Substitutions in a minibinder against a Fusobacterium DUF2271 protein

The target is a DUF2271 domain-containing protein from Fusobacterium, and the sequence used here may be just one domain of it. The site lies near the C-terminus, along exposed strands and their neighboring loops and helix. The binder is a 70-residue miniprotein that presents a β-sheet to this site. All structures and outcomes described here come from computation, not from binding experiments.

Target sequence: MKTKLFFLLLFLSAFTNILAENLQTKKVHISFKYEKQFKLSSNQFAVWIENENNELIKNIFVTRFTATNGYSTRKEALPIWVKHSNIKNYSKERVDAISGATPKSSHLSYIWDCTDQNGNPVPAGTYNFFIEGSTHWKDGILFEGTITLGDHPYIVGPFIKDFTREALNSKMITDVNAEIK

Starting binder: MIIKYRRIGGADVYEIEDEDPGDDSKIRTFVYVEKDSEGNTRIRVVEYEELDDGRLIAKKERSYIIPKED

Backbone model:
């Protein structure tokens, strides 16, 4: 009796772990080449997810200057992210959780685990990822890609949604790619 | 006709200038050409309106899939 119960519990535990691991392994990897610019108040960027109704689902990363101070003092920095995030209403704890120091020039990789900002799994459906960069003055660039989640998930894009030619030609953000793996 | 070529992610991107725009509005077209993981070709045509301050905003987007041959 006790030995059979032990093996039953062991099998149930293994099945539960396999199912949970499969849910956690489906992630969206967003990557790009980042080249720091030698201009004052440039080098700001944000990576975030919206649903198909343009509602913010999750902030993945934003450069700290914009998230803490720059949204009010340098209104040209990341204007689309600032508008869509409603950053002015964030607590200091939430700002700290989503922001970080401006990186050095490198290949950057970010992960969306298909959860909302409370950590809850999002429903199957269509989502958009965004990368916004600000270079100098009003120069900026916004990349958009579409993520379809469900039985056969896939990604379309990215494409450039909004830009100035100076920001595009600066090559601050290039080689933008996204994968589900 | 084609002004510039560049790569964005896995796409070959061609910037095309209209020969005769018809008015003061500046339309710029980017054509994104990529292969998906199944070998199909996706073509995305994005038309931008260039604003007076030099910002380009996507106004129209069309996508086409050309299936791979078996």

Below, residues numbered up to 70 are the binder's, and all higher numbers are the target's. Each round modifies the working design, meaning the best one so far, and is compared with it.

Round 1 changes arginine 42 to tryptophan in the binder's fourth strand, where the arginine packs against the target's Val156. The substitution is predicted to be deleterious and is dropped. Tryptophan still reaches Val156, while elsewhere Glu34 engages Gly157, Phe30 loses Leu168, and Lys4 comes near the like-charged Arg165. The rigid ring may shift the binder unfavorably.

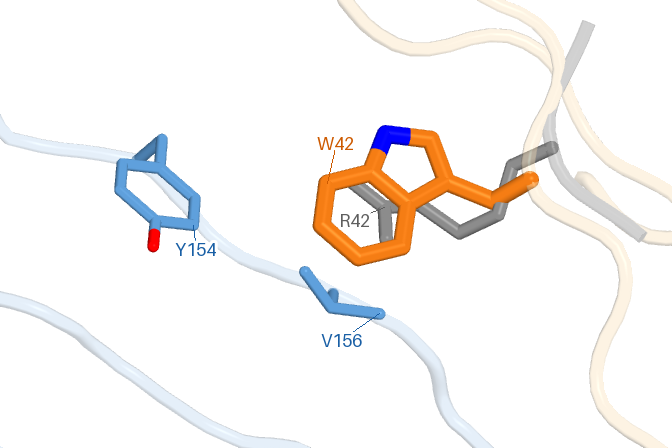
Arginine 42 to tryptophan, with the old side chain in gray, the new one in orange and the target's Tyr154 and Val156 in blue. Only one of the repeated predictions is pictured each time, with dashes for its possible hydrogen bonds; the text counts only contacts that most of the models share.

Round 2 tries glutamate 34 to serine in the third strand, where the glutamate only grazes Gly157. The predicted effect is neutral, so glutamate stays. Serine has no lasting target contact, and Arg42 leaves Val156 while Arg6 gains a hydrogen bond to Asn169. There seems to have been little to lose here.

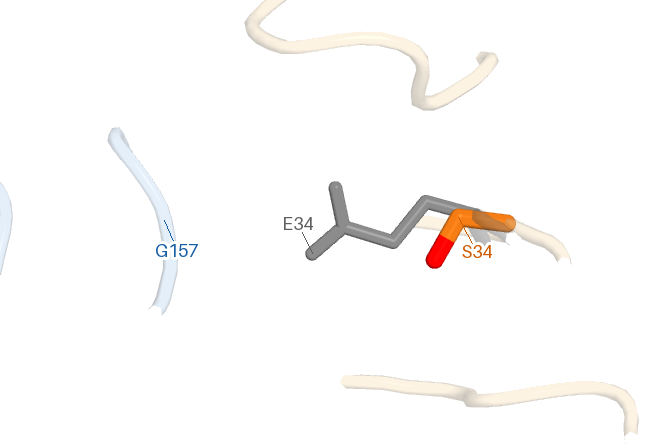
Glutamate 34 to serine, beside the target's Gly157.

Round 3 combines phenylalanine 30 to leucine with alanine 58 to leucine. Phe30, in the third strand, rests on Phe163 and Leu168. Ala58, in the fifth, packs against Lys161 and shares a backbone hydrogen bond with it. The pair is predicted to impair binding severely and is discarded. The variant cannot be placed on the target with confidence. Losing the aromatic ring or crowding the paired strands could each be responsible.

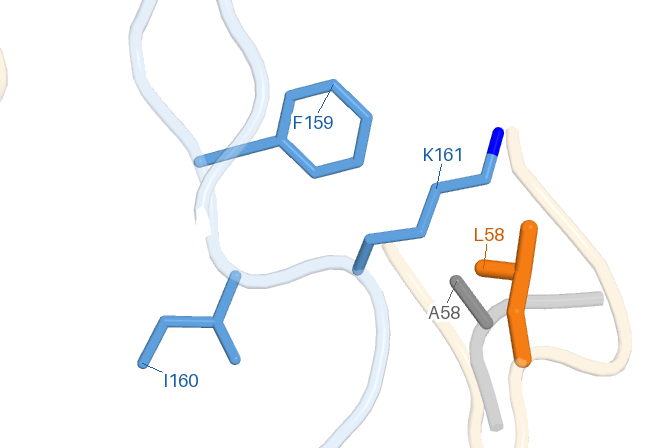
Alanine 58 to leucine, near the target's Phe159, Ile160 and Lys161.

Round 4 makes arginine 44 to methionine and arginine 55 to tyrosine. Arg44, in the fourth strand, lies against Phe159. Arg55, in the fifth, forms a salt bridge with Asp162, packs on it and Thr164, and hydrogen-bonds to the Lys138 backbone. Together the substitutions are predicted to be deleterious, and both arginines stay. Methionine keeps the Phe159 contact. Tyrosine bonds to the backbones of Lys138 and Gly140 and packs on Gly140, Phe163 and Thr164, but gives up Asp162. The lost charge pair is a plausible cause, though position 44 may contribute.

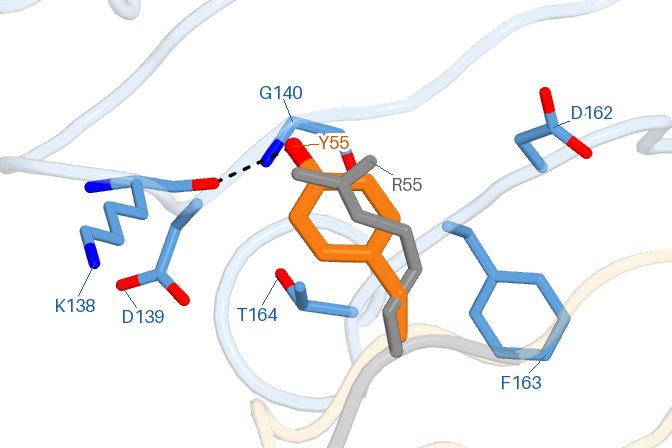
Arginine 55 to tyrosine, among the target's Lys138, Asp139, Gly140, Asp162, Phe163 and Thr164.

Round 5 takes tyrosine 48 to glutamate. This fourth-strand tyrosine hydrogen-bonds to the Ile160 backbone and packs against Ile160 and Phe163. The change is predicted to be strongly deleterious and is rejected. No reliable binding position emerges, probably because a charged carboxylate cannot replace a ring on this hydrophobic patch or donate a hydrogen bond as the hydroxyl can.

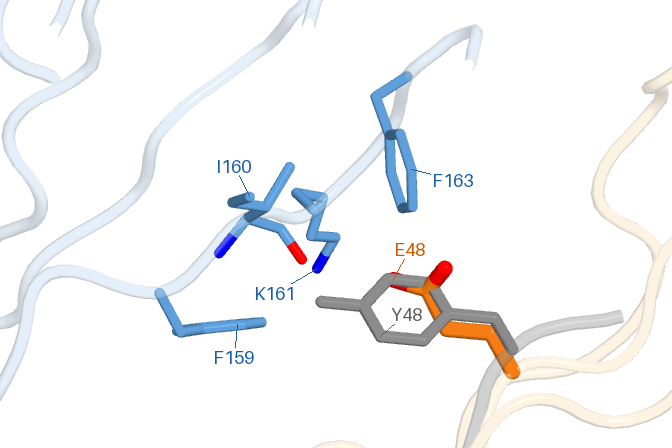
Tyrosine 48 to glutamate, overlaid on the earlier design's pose near the target's Phe159, Ile160, Lys161 and Phe163.

Round 6 pairs tyrosine 48 to proline with isoleucine 57 to valine, the latter at a fifth-strand residue that leans on Asp162. Binding is predicted to be greatly impaired, and neither is kept. The placement of the binder is again uncertain. Proline is the likelier cause, since it removes the same ring and hydroxyl and tends to disrupt strands, but the two are not tested separately.

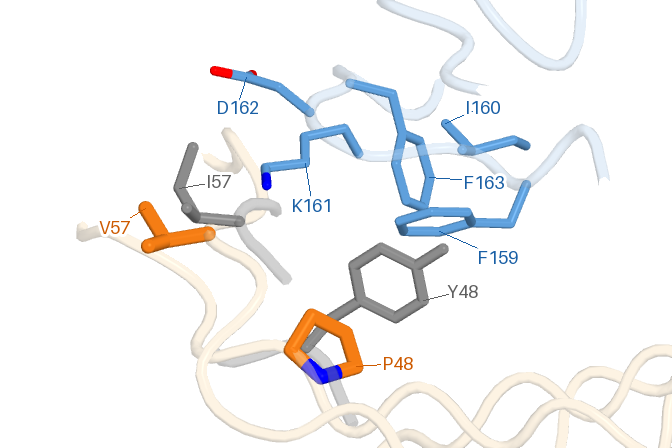
Tyrosine 48 to proline and isoleucine 57 to valine, overlaid on the earlier design's pose beside the target's Phe159 through Phe163.

Round 7 changes serine 63 to lysine, at a fifth-strand position with no persistent target contact. This is predicted to improve binding, and Lys63 enters the working design. The lysine does not engage the target either, so contacts do not explain the gain.

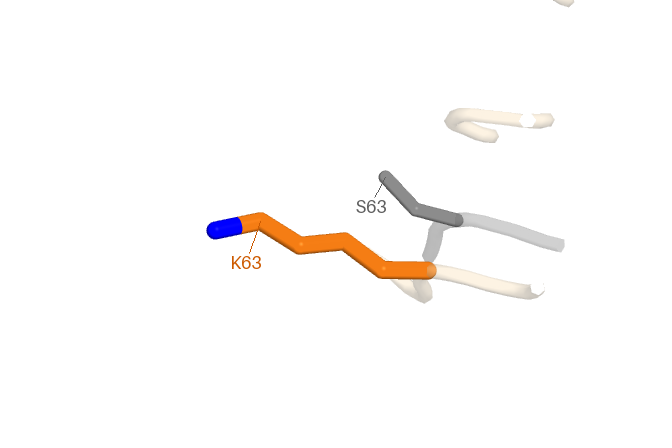
Serine 63 to lysine, with no target residue close enough to be drawn.

Round 8 brings glutamate 38 to leucine, in a loop, and lysine 59 to arginine, in the fifth strand. Neither original residue touches the target consistently. The combination is predicted to be beneficial, and both carry forward. Leu38 just brushes Tyr154 and Arg59 has no stable contact, which is too little to credit either one.

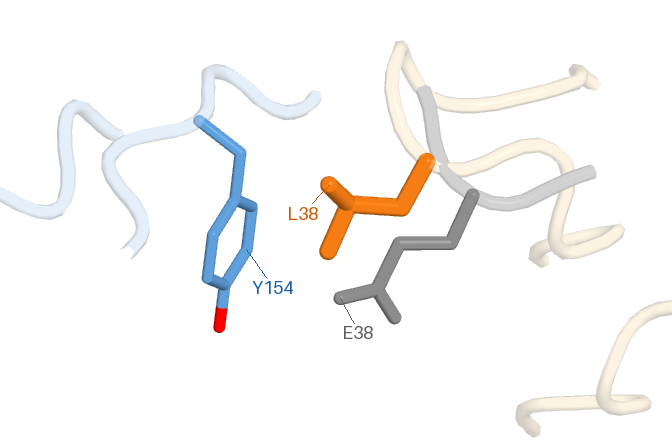
Glutamate 38 to leucine, near the target's Tyr154.

Round 9 tests phenylalanine 30 to tryptophan, where the phenylalanine now packs only on Phe163. Binding is predicted to improve, and Trp30 joins the working design. It keeps the Phe163 contact. Around it, Glu50 forms a salt bridge with Arg165, Leu56 packs on Arg165 and Glu34 on Val156, while Glu15 loses its bridge to Arg165 and Ile8 leaves Phe143. The broader ring may fill the space by Phe163 better and reseat its neighbors.

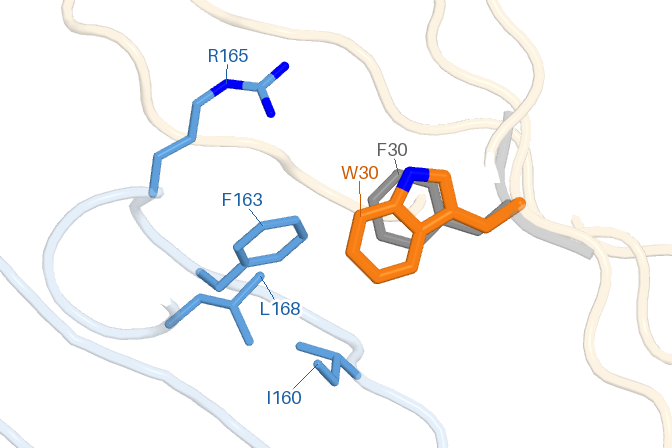
Phenylalanine 30 to tryptophan, with the target's Ile160, Phe163, Arg165 and Leu168.

Round 10 makes arginine 44 to threonine, at the residue lying against Phe159. It is predicted to impair binding and is set aside. Threonine still touches Phe159, and Glu61 gains a salt bridge to Lys161. Since methionine here was also part of an unfavorable variant, arginine may offer more than nonpolar contact, perhaps an attraction between its positive charge and the aromatic ring.

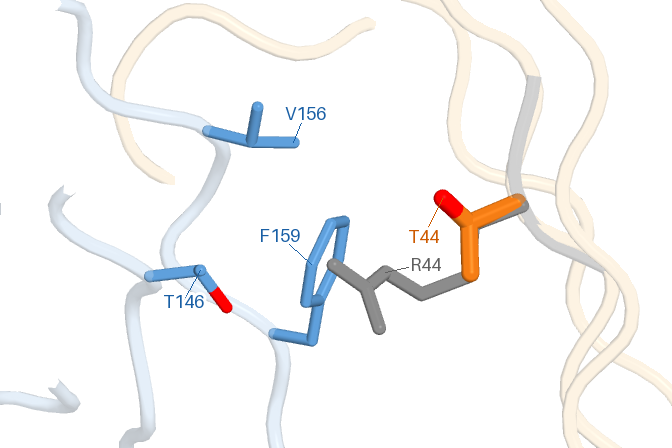
Arginine 44 to threonine, near the target's Thr146, Val156 and Phe159.

Round 11 reverses an earlier substitution with leucine 38 to glutamate, removing the side chain that brushes Tyr154. The result is predicted to be neutral, and leucine remains. Glutamate skims His152, and the Glu34–Val156 and Glu50–Arg165 contacts lapse. Leucine appears dispensable, which hints that Arg59 mattered in round 8, although the design has since changed.

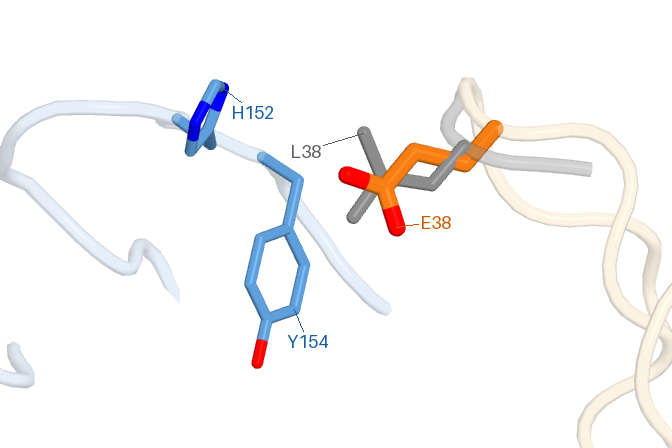
Leucine 38 to glutamate, near the target's His152 and Tyr154.

In round 12, arginine 28 to isoleucine replaces a third-strand residue close to the like-charged Arg165. The substitution is predicted to be neutral and is not adopted. Isoleucine makes only glancing contact with Arg165, Trp30 gains Leu168, and Glu34 loses Val156. Any repulsion between the arginines is probably mild.

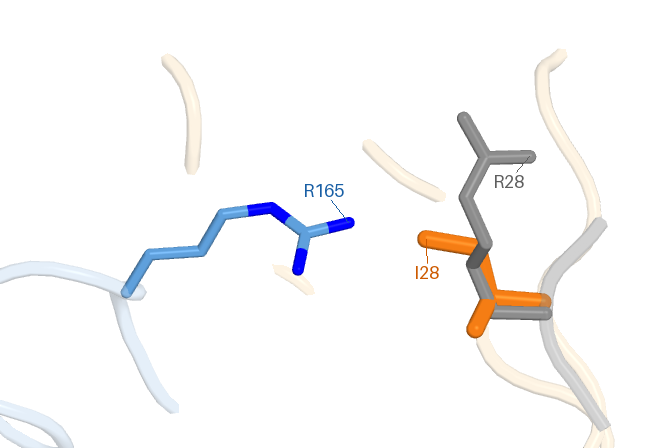
Arginine 28 to isoleucine, beside the target's Arg165.

Round 13 tries serine 37 to tryptophan, in the loop where serine lightly touches Pro153 and Tyr154. Predicted binding is about unchanged, so serine stays. Tryptophan packs on Tyr154 and Trp30 reaches Leu168, but Arg42 loses Tyr154, Glu34 loses Val156 and Ile57 loses Asp162. The ring seems to trade contacts rather than add to them.

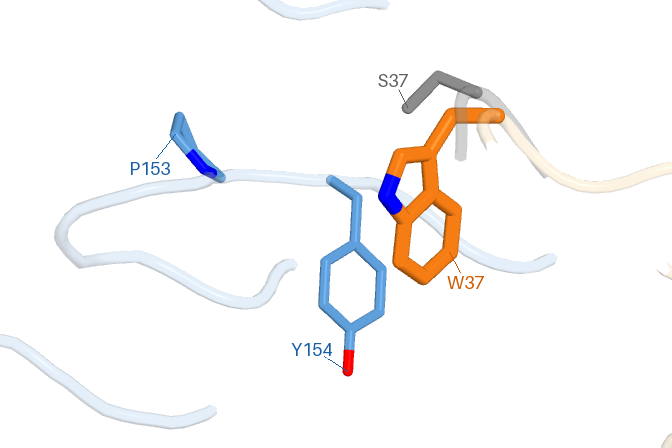
Serine 37 to tryptophan, next to the target's Pro153 and Tyr154.

Round 14 couples arginine 42 to valine with glutamate 61 to valine. Arg42 packs on Tyr154 and Val156, and Glu61, in the fifth strand, grazes Phe159. The pair is predicted to be neutral and is not retained. Val42 keeps only Val156, Val61 packs on Phe159, Arg44 gains Val156, and Ile57 leaves Asp162. Gains and losses may cancel.

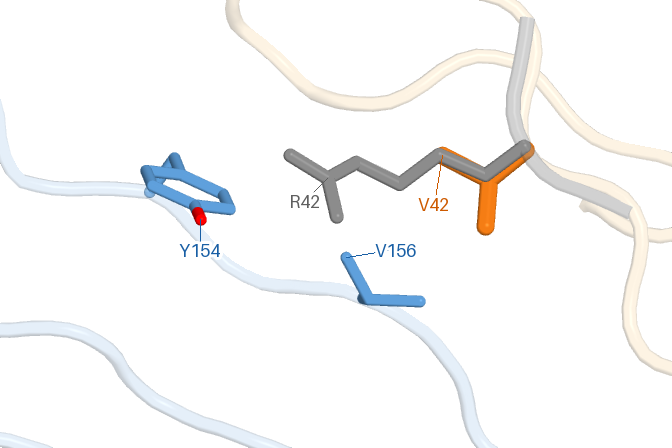
Arginine 42 to valine, near the target's Tyr154 and Val156.

Round 15 changes arginine 6 to alanine in the first strand, where the arginine now has only slight contact with Leu168. This is predicted to be deleterious, and arginine is kept. Alanine has no regular target contact, Gly9 regains a backbone hydrogen bond to Val176, and Glu34 loses Val156. These shifts do not clearly account for the result, and the arginine may instead support the binder's own sheet.

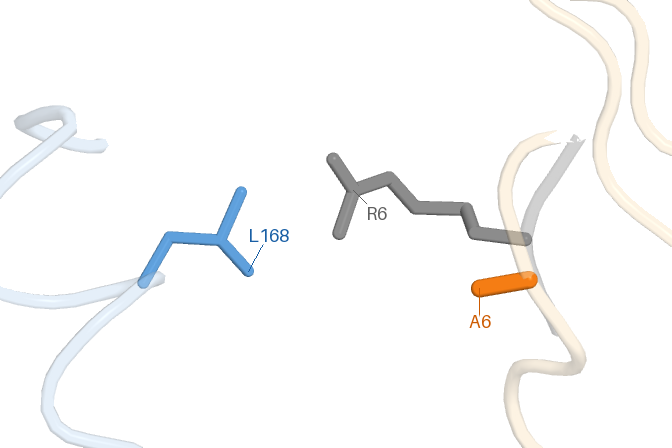
Arginine 6 to alanine, near the target's Leu168.

Round 16 makes isoleucine 57 to asparagine, at the residue packed against Asp162. The prediction is neutral, and isoleucine stays. Asparagine hydrogen-bonds to Asp162, while Glu34 slips off Val156. Polar and nonpolar contact seem to serve about equally here, which further points to proline in round 6.

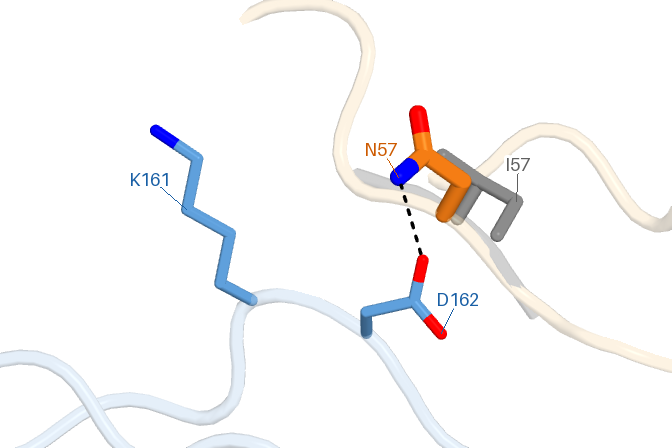
Isoleucine 57 to asparagine, beside the target's Lys161 and Asp162.

Round 17 combines glutamate 17 to isoleucine with glutamate 34 to glutamine. Glu17, in the second strand, has no sustained target contact, whereas Glu34 packs on Val156 and hydrogen-bonds to the Gly157 backbone. The outcome is predicted to be neutral, leaving the working design as it is. Ile17 stays off the target, Gln34 keeps both interactions and also packs on Gly157, and Glu15 recovers its bridge to Arg165. The charge at position 34 seems unnecessary.

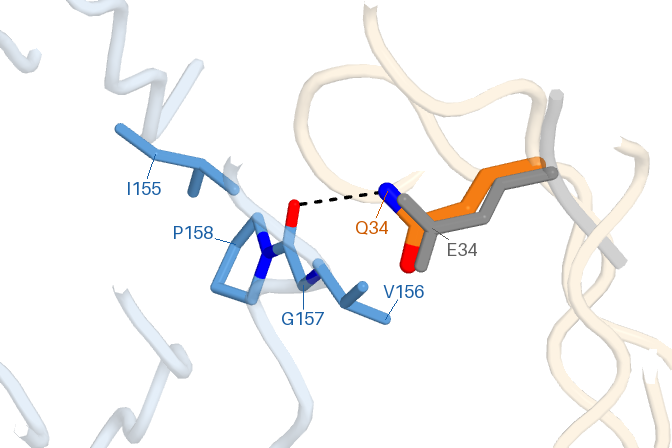
Glutamate 34 to glutamine, along the target's Ile155, Val156, Gly157 and Pro158.

The best design overall is the one from round 9, carrying phenylalanine 30 to tryptophan, glutamate 38 to leucine, lysine 59 to arginine and serine 63 to lysine. It is predicted to bind far better than the starting design, with a confidently modelled interface.

Final binder: MIIKYRRIGGADVYEIEDEDPGDDSKIRTWVYVEKDSLGNTRIRVVEYEELDDGRLIARKERKYIIPKED

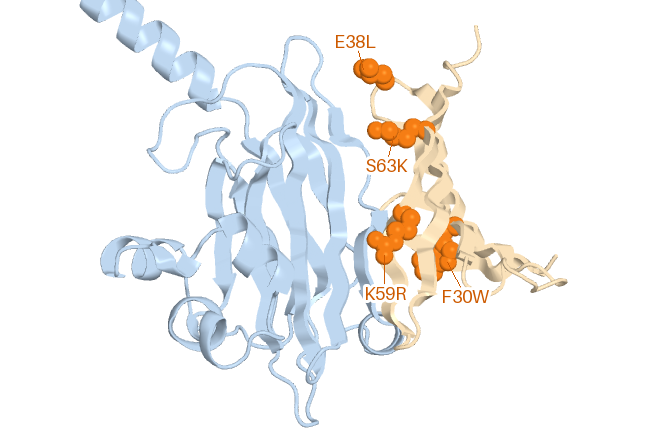
The whole final complex, with the target in pale blue, the binder in pale orange and the side chains that differ from the start as orange spheres.

The predictions favor a binder that pairs a strand with the target's Lys161 and Phe163, through the backbones of Ala58 and Leu56, and covers the adjacent hydrophobic surface with aromatic rings. Tyrosine suits position 48, where it both packs on Ile160 and Phe163 and bonds to the Ile160 backbone, and tryptophan is preferred to phenylalanine at 30. Arginine is favored at 44, against Phe159, and probably at 55, opposite Asp162. Tyr32 and Val46 also cover Phe159, though neither is varied. Arg6, Lys63 and possibly Arg59 help for reasons the contacts leave unclear, while positions 28, 34, 37, 38 and 57 tolerate the alternatives tried. The predictions argue against replacing Tyr48 with glutamate or proline, putting leucine at both 30 and 58, placing tryptophan at 42, or shortening Arg6 or Arg44.